# A nanobody against a bacterial acyl-CoA thioesterase

The starting design was a 116-residue nanobody that sat across the N-terminal segment of an acyl-CoA thioesterase from Gammaproteobacteria. All structures and binding outcomes described here came from computational prediction, not from measurement.

Target sequence: MSIDTRRLLSRCTISVRWRDLDTYNHVNNSVFLSYLEEARLIWLRSLQGEWKSKTSAPVIASSQLDFRKQLEWPGEVAVETWVERIGNRSLTLGSRIESNGGETVYCDARVVLVWINPSSATSIPLPAVIREACA

Starting nanobody: QVQLVESGGGLVQPGGRLRLSCAASGFTFTFYAFQWYRQSPGTERELVAAIGYAPARKDYGDSVKGRFTISRDNAKTTVYLEMNSLKPEDTATYYCSATNGRRKYWGRGTQVTVSS

Predicted structure:
Amino acid sequence: MSIDTRRLLSRCTISVRWRDLDTYNHVNNSVFLSYLEEARLIWLRSLQGEWKSKTSAPVIASSQLDFRKQLEWPGEVAVETWVERIGNRSLTLGSRIESNGGETVYCDARVVLVWINPSSATSIPLPAVIREACA
Amino acid sequence: QVQLVESGGGLVQPGGRLRLSCAASGFTFTFYAFQWYRQSPGTERELVAAIGYAPARKDYGDSVKGRFTISRDNAKTTVYLEMNSLKPEDTATYYCSATNGRRKYWGRGTQVTVSS
Repeated sequence: MSIDTRRLLSRCTISVRWRDLDTYNHVNNSVFLSYLEEARLIWLRSLQGEWKSKTSAPVIASSQLDFRKQLEWPGEVAVETWVERIGNRSLTLGSRIESNGGETVYCDARVVLVWINPSSATSIPLPAVIREACA
Repeated sequence: QVQLVESGGGLVQPGGRLRLSCAASGFTFTFYAFQWYRQSPGTERELVAAIGYAPARKDYGDSVKGRFTISRDNAKTTVYLEMNSLKPEDTATYYCSATNGRRKYWGRGTQVTVSS
């Protein structure tokens, strides 16, 4: 029995745009990062509290993507995002880009976010709103 | 208040069909994965079928694969178990459960009896 029941943070729909395509009618692999970013921001904006301020902002420390299937236009995808690890200053998010019903997986991803003070560029503890949303 | 209410159980002959329903309320349906379990007297609960957050993500226990189909209807906030080619060994109380990896809720169960 192999259904993933990890805590889902968000599942949002993103439309494939003509401009996303390479010359072979496939979504350019680099564009999957943009879909992941959009989904992450939609989730962050849904939180009741400040996830970003003048003294506290998330930055990407790493991204790892596995490309499973080619994605074409026209189309629509769902992006699922879940918590993989909660650190003191970092958050690891897992994501899956798939067809709306989940029939086809296009990309699996892991993104590590670190919160920093933008002025000093030093890492800081996760904001309470993030820790509460992910715990 | 959270509720999972199973229905559709009953007495059926071997080779017969039943459709179980699990009506869910009191939580955001689309943020939960669902499972059907069954239990016969004197045994532990057995996971029969599971469905993920996306409707196409399904899995089954070996003893029911090919005979049972799990599905979900997000608009009706209901999970189904379509049971075909029923055997006496399928006789059990069937329970619906919902989980988001942190919380797990259970229904009260519905009895399925397959008698020859």

Residues are numbered sequentially along each chain, not by an antibody scheme. The binder's framework residue Leu47 and its CDR2 residues Ala50 and Asp59 gathered around the target's Met1. Further along, the binder's Ala33, Tyr53, Thr99 and Gly101 met the target's Thr5. CDR2 also reached the target's loop from Gly101 to Glu103, while CDR3 touched its C-terminus. Each new design carried one swap and was compared with the template, meaning the best design up to that point.

## CDR2 against the target's loops

The first swap was Y53K. The binder's Tyr53 had hydrogen-bonded to the backbone of the target's Thr5 and Arg6 and packed against Thr5 and Leu8. Lysine was predicted to destabilize the complex severely. No reliable pose emerged, perhaps because a flexible, charged chain could not reproduce the ring's packing or its well-placed hydroxyl.

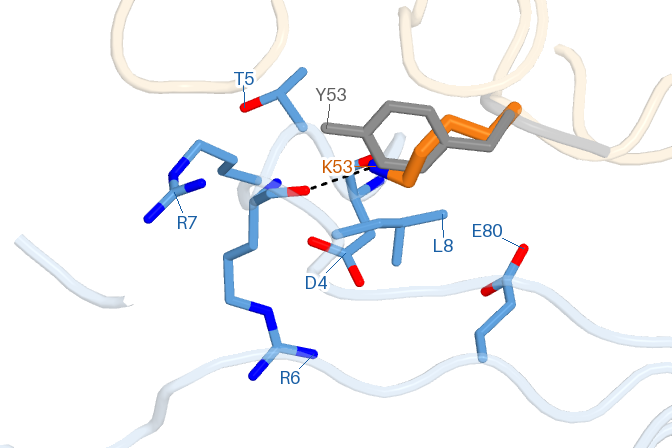
Y53K near the target's Thr5, Arg6 and Leu8, with the old side chain in gray, the new one in orange and target residues in blue. The close-ups each come from a single predicted structure, whose polar contacts are dashed; the text follows the consensus of the predictions, so the two can differ.

A56T altered a binder alanine that shared a backbone hydrogen bond with the target's Gly101 and rested against Gly102 and Glu103. The predicted effect was destabilizing. Threonine kept that bond and added hydrogen bonds to the backbone of all three residues, so the contacts alone did not explain the setback.

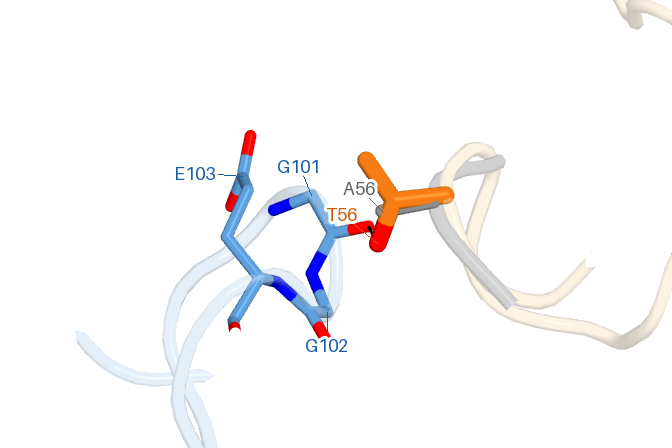
A56T beside the target's Gly101, Gly102 and Glu103.

Y53F removed only the hydroxyl from the binder tyrosine that bonded to the target's Thr5 and Arg6 backbone. The model predicted a much less stable complex and could not place the binder with confidence. Since the ring remained, the hydroxyl was probably an important anchor.

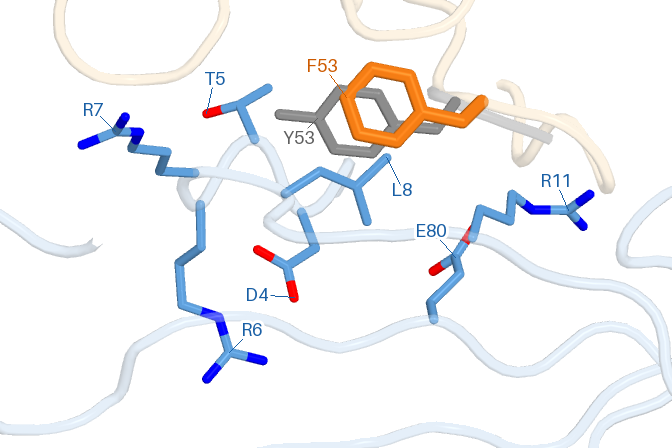
Y53F superimposed on the template's pose, near the target's Asp4 to Leu8, Arg11 and Glu80.

## Around the ends of the target chain

In CDR1, F31P replaced a phenylalanine that only grazed the target's Leu8 and Leu9. Strong destabilization was predicted, and no dependable pose was found. With so little direct contact to lose, the likelier cause was proline's rigid backbone disturbing the loop.

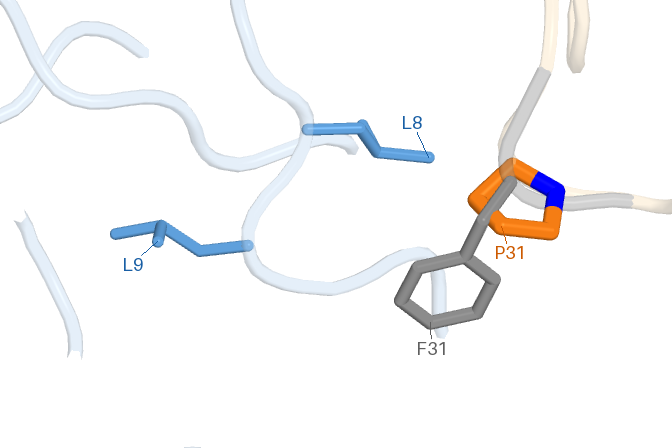
F31P laid onto the template's pose beside the target's Leu8 and Leu9.

R102W changed a CDR3 arginine that packed against the target's terminal Ala135 and bonded to its backbone, while lying near the like-charged Arg7. This swap was predicted to destabilize the complex greatly, leaving its arrangement uncertain. The large, rigid indole may have been hard to accommodate there.

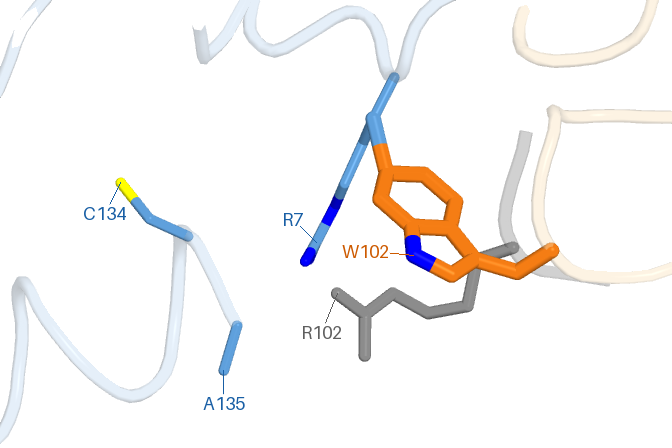
R102W with the target's Arg7, Cys134 and Ala135.

Next came D59N. The binder's Asp59 had lain against the target's Met1 and Ile3 and formed a hydrogen bond to the Ser2 backbone. Predicted stability fell sharply, with no credible pose. Asparagine is nearly the same size as aspartate, which suggested that the charge mattered, possibly by strengthening that bond or attracting the target's free amino terminus.

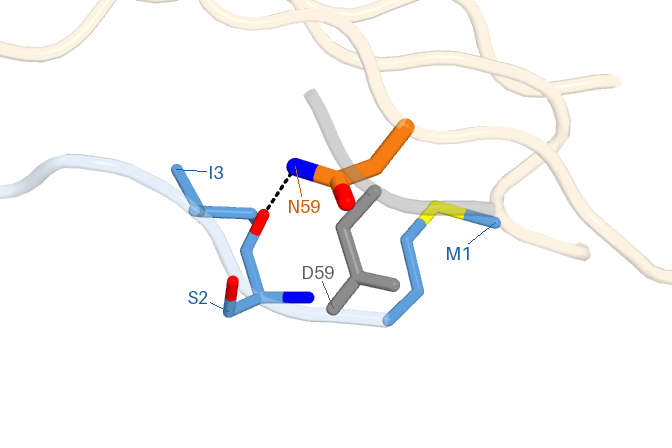
D59N next to the target's Met1, Ser2 and Ile3.

## The strands and the flanks of the site

The binder's Arg57, replaced in R57M, formed a salt bridge with the target's Glu98, although it also sat near the positive Arg96. Methionine was predicted to be heavily destabilizing, and the model settled on no trustworthy placement. The salt bridge was apparently worth more than any relief from repulsion.

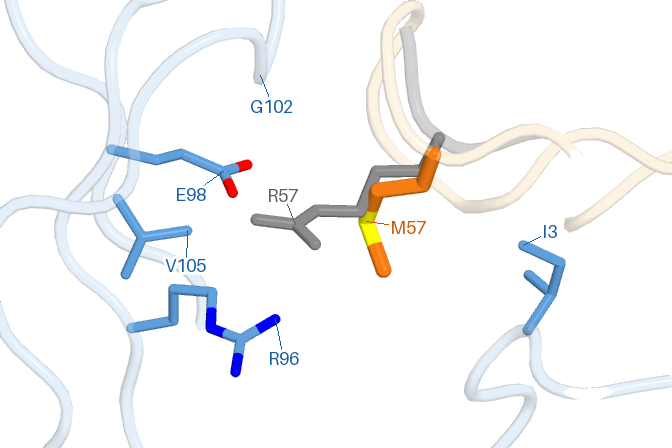
R57M among the target's Ile3, Arg96, Glu98, Gly102 and Val105.

F31L returned to the binder phenylalanine that brushed the target's Leu8 and Leu9. Leucine was predicted to stabilize the complex, and this design became the template. The new side chain packed against Leu8 and Ser10 of the target. A smaller, branched hydrophobic group probably fitted this strand better than the flat ring, without imposing proline's backbone constraint.

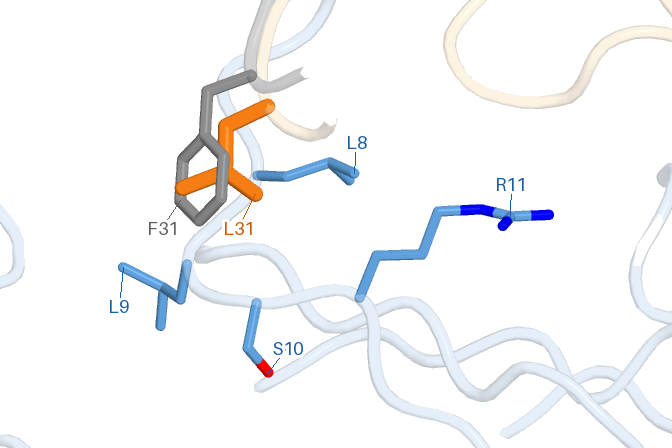
F31L alongside the target's Leu8, Leu9, Ser10 and Arg11.

With Leu31 carried forward, A50L enlarged a binder alanine that touched the target's Met1 and Ile3. The prediction was a far less stable complex. The binder adopted a different pose, in which Leu50 lay against the target's Arg11. There may have been too little room for leucine in the original arrangement.

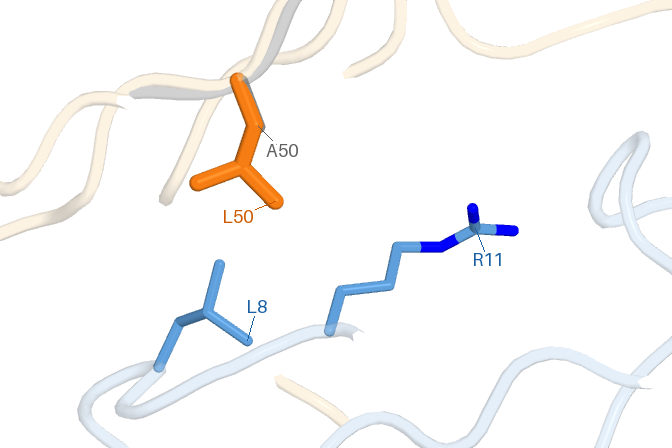
A50L near the target's Leu8 and Arg11, with the template binder overlaid on the variant's pose.

Y53E put a carboxylate in place of the binder's Tyr53, which in this template packed against the target's Thr5, Arg6 and Leu8 and still bonded to the backbone of the first two. It was predicted to destabilize the complex drastically and gave no convincing pose. Like lysine and phenylalanine, glutamate lacked the combination of ring and hydroxyl that this position seemed to require.

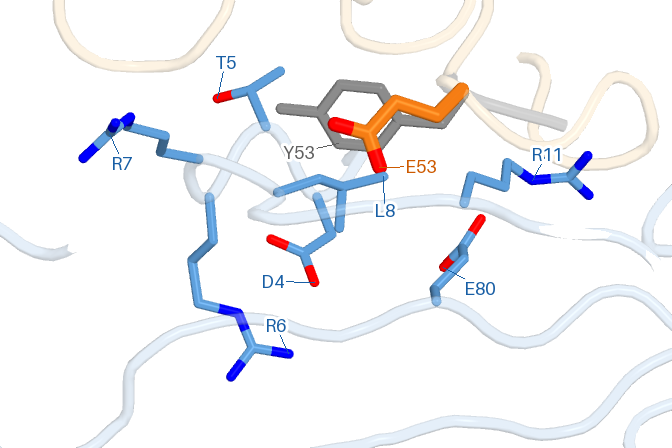
Y53E superimposed on the template's pose, with the target's Asp4 to Leu8, Arg11 and Glu80.

G52D added a side chain to a binder glycine that had only slight contact with the target's Ile3. The complex was predicted to lose stability. Asp52 came close to the target's like-charged Glu80, while the binder's Ala50 lost its packing against Met1 and Asp59 lost its packing against Ile3. Repulsion, added bulk or both may have shifted CDR2.

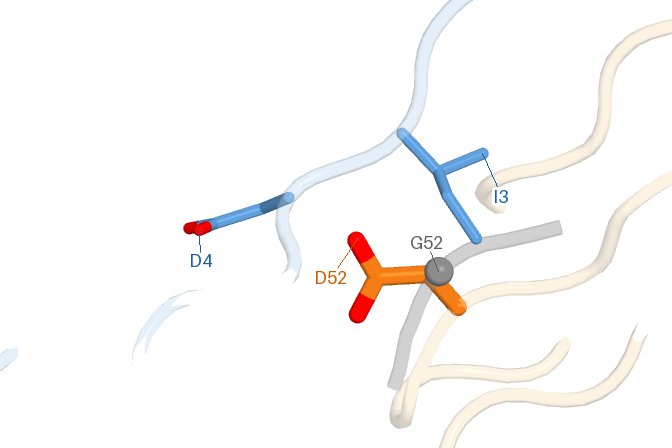
G52D beside the target's Ile3 and Asp4.

## CDR3 and the tip of CDR2

G101S concerned the binder's own Gly101, in CDR3, whose backbone was hydrogen-bonded to that of the target's Thr5. Predicted stability was essentially unchanged, so the template was kept. Serine preserved the bond and added one to the target's Arg7 backbone, and the binder's Asn100 gained packing against Arg7. These extra contacts brought no evident benefit.

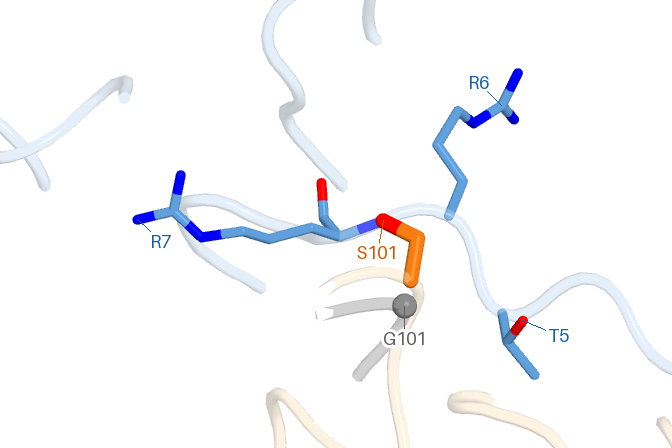
G101S with the target's Thr5, Arg6 and Arg7.

A54E changed a binder alanine that lightly touched the target's Arg11, Glu80, Glu98, Gly101 and Gly102. A large destabilization was predicted, and the pose could not be established with confidence. With so many neighbours, the position probably had little spare room, and the two target glutamates may also have repelled the new charge.

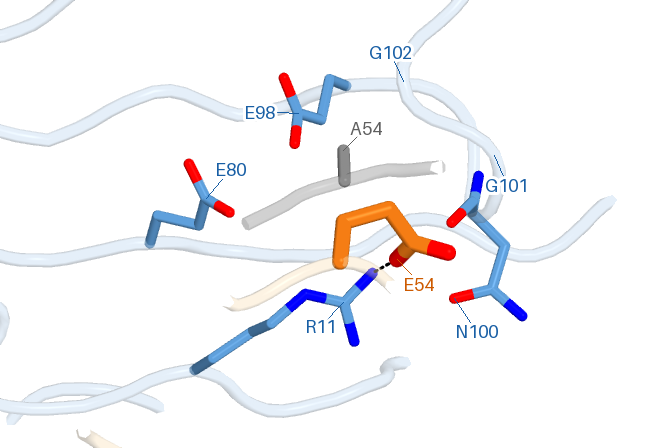
A54E surrounded by the target's Arg11, Glu80, Glu98, Asn100, Gly101 and Gly102.

R102P replaced the binder arginine that bonded to the target's Ala135 backbone and, in this template, pressed against Arg7 despite their shared charge. Proline was predicted to stabilize the complex greatly, making this design the new template. Pro102 itself made only glancing contact with Arg7, but the interface rearranged. The binder's Gln35 and Leu47 gained packing against the target's Ile3, and Tyr53 against Asp4. Meanwhile, Ala50 lost contact with Met1 and Ile3, and Tyr53 gave up its bond to Thr5.

Relief of repulsion may have helped, but tryptophan had removed the same charge and fared poorly. Proline's compactness, or its stiffening of CDR3, therefore probably contributed.

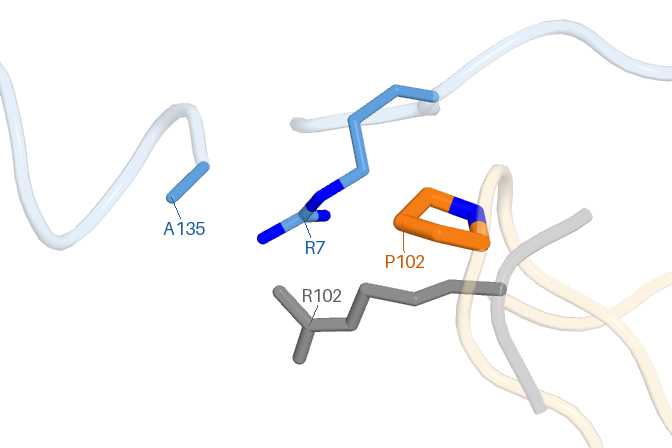
R102P near the target's Arg7 and Ala135.

On the template bearing Leu31 and Pro102, A56N revisited the binder alanine that bonded through its backbone to the target's Gly101 and packed against Glu103. The model predicted that it would destabilize the complex. Asparagine retained both contacts, packed against Gly101 and added a hydrogen bond to Glu103. As with threonine, more contacts did not help, perhaps because the new bonds did not repay the cost of stripping water from a polar group.

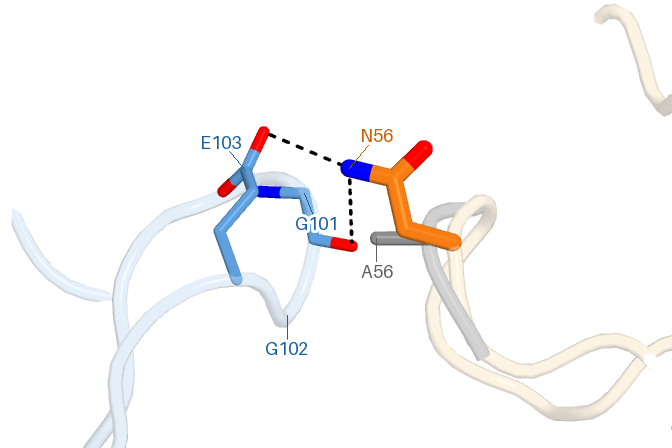
A56N against the target's Gly101, Gly102 and Glu103.

A54T placed a branched, uncharged side chain where the binder's Ala54 skirted the target's Arg11, Glu80, Glu98, Gly101 and Gly102. It was predicted to destabilize the complex substantially. Threonine made the same faint contacts, which offered no explanation. Taken with the glutamate result, this suggested a limit on size rather than on charge alone.

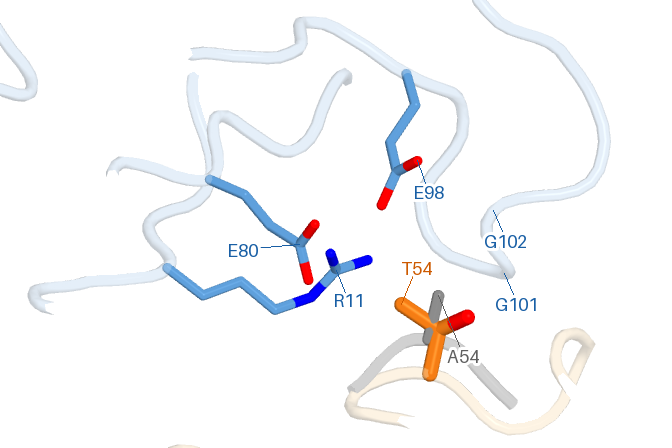
A54T amid the target's Arg11, Glu80, Glu98, Gly101 and Gly102.

## The resulting complex

The best design overall was F31L+R102P. It was predicted to form a far more stable complex than the starting nanobody, with a confidently modelled interface.

Final sequence: QVQLVESGGGLVQPGGRLRLSCAASGFTFTLYAFQWYRQSPGTERELVAAIGYAPARKDYGDSVKGRFTISRDNAKTTVYLEMNSLKPEDTATYYCSATNGPRKYWGRGTQVTVSS

In this complex, the binder's Gly101 paired with the backbone of the target's Arg6 instead of Thr5. Binder Asn100 formed hydrogen bonds to Arg7 and to the Leu8 backbone, while binder Arg103 lay near the like-charged Arg7.

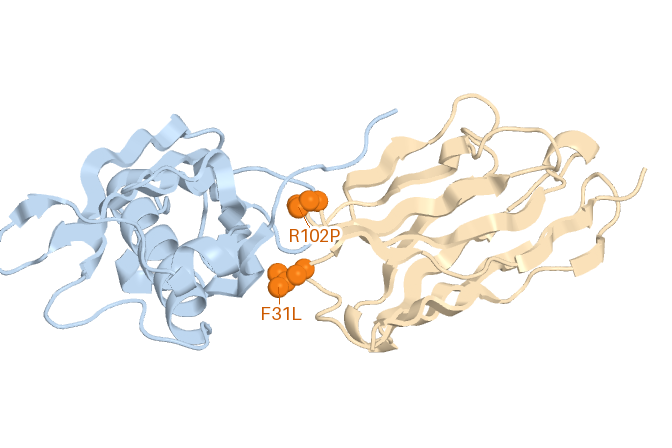
The whole final complex, with the target in pale blue, the binder in pale orange and the side chains changed by F31L+R102P as orange spheres.

## What this target wants from a binder

The predictions favored a binder that held the target's N-terminal segment with both packing and backbone hydrogen bonds. Three binder side chains appeared to carry the interface: Tyr53, with its ring against Leu8 and a bond to the Arg6 backbone; Asp59, with its carboxylate at Met1 and Ser2; and Arg57, paired with Glu98. Even the conservative Y53F and D59N swaps were predicted to be very costly.

Around these anchors, the predictions favored leucine at binder position 31, against the target's Leu8 and Ser10, and compact proline at position 102, beside Arg7. They also favored keeping Ala50, Gly52, Ala54 and Ala56 small, while position 101 accepted either glycine or serine.

The changes they disfavored were added bulk or acidic groups at those small CDR2 positions, proline at 31 and tryptophan at 102. Extra hydrogen bonds were no guarantee of a predicted gain, and the largest improvement came from a residue that scarcely contacted the target itself.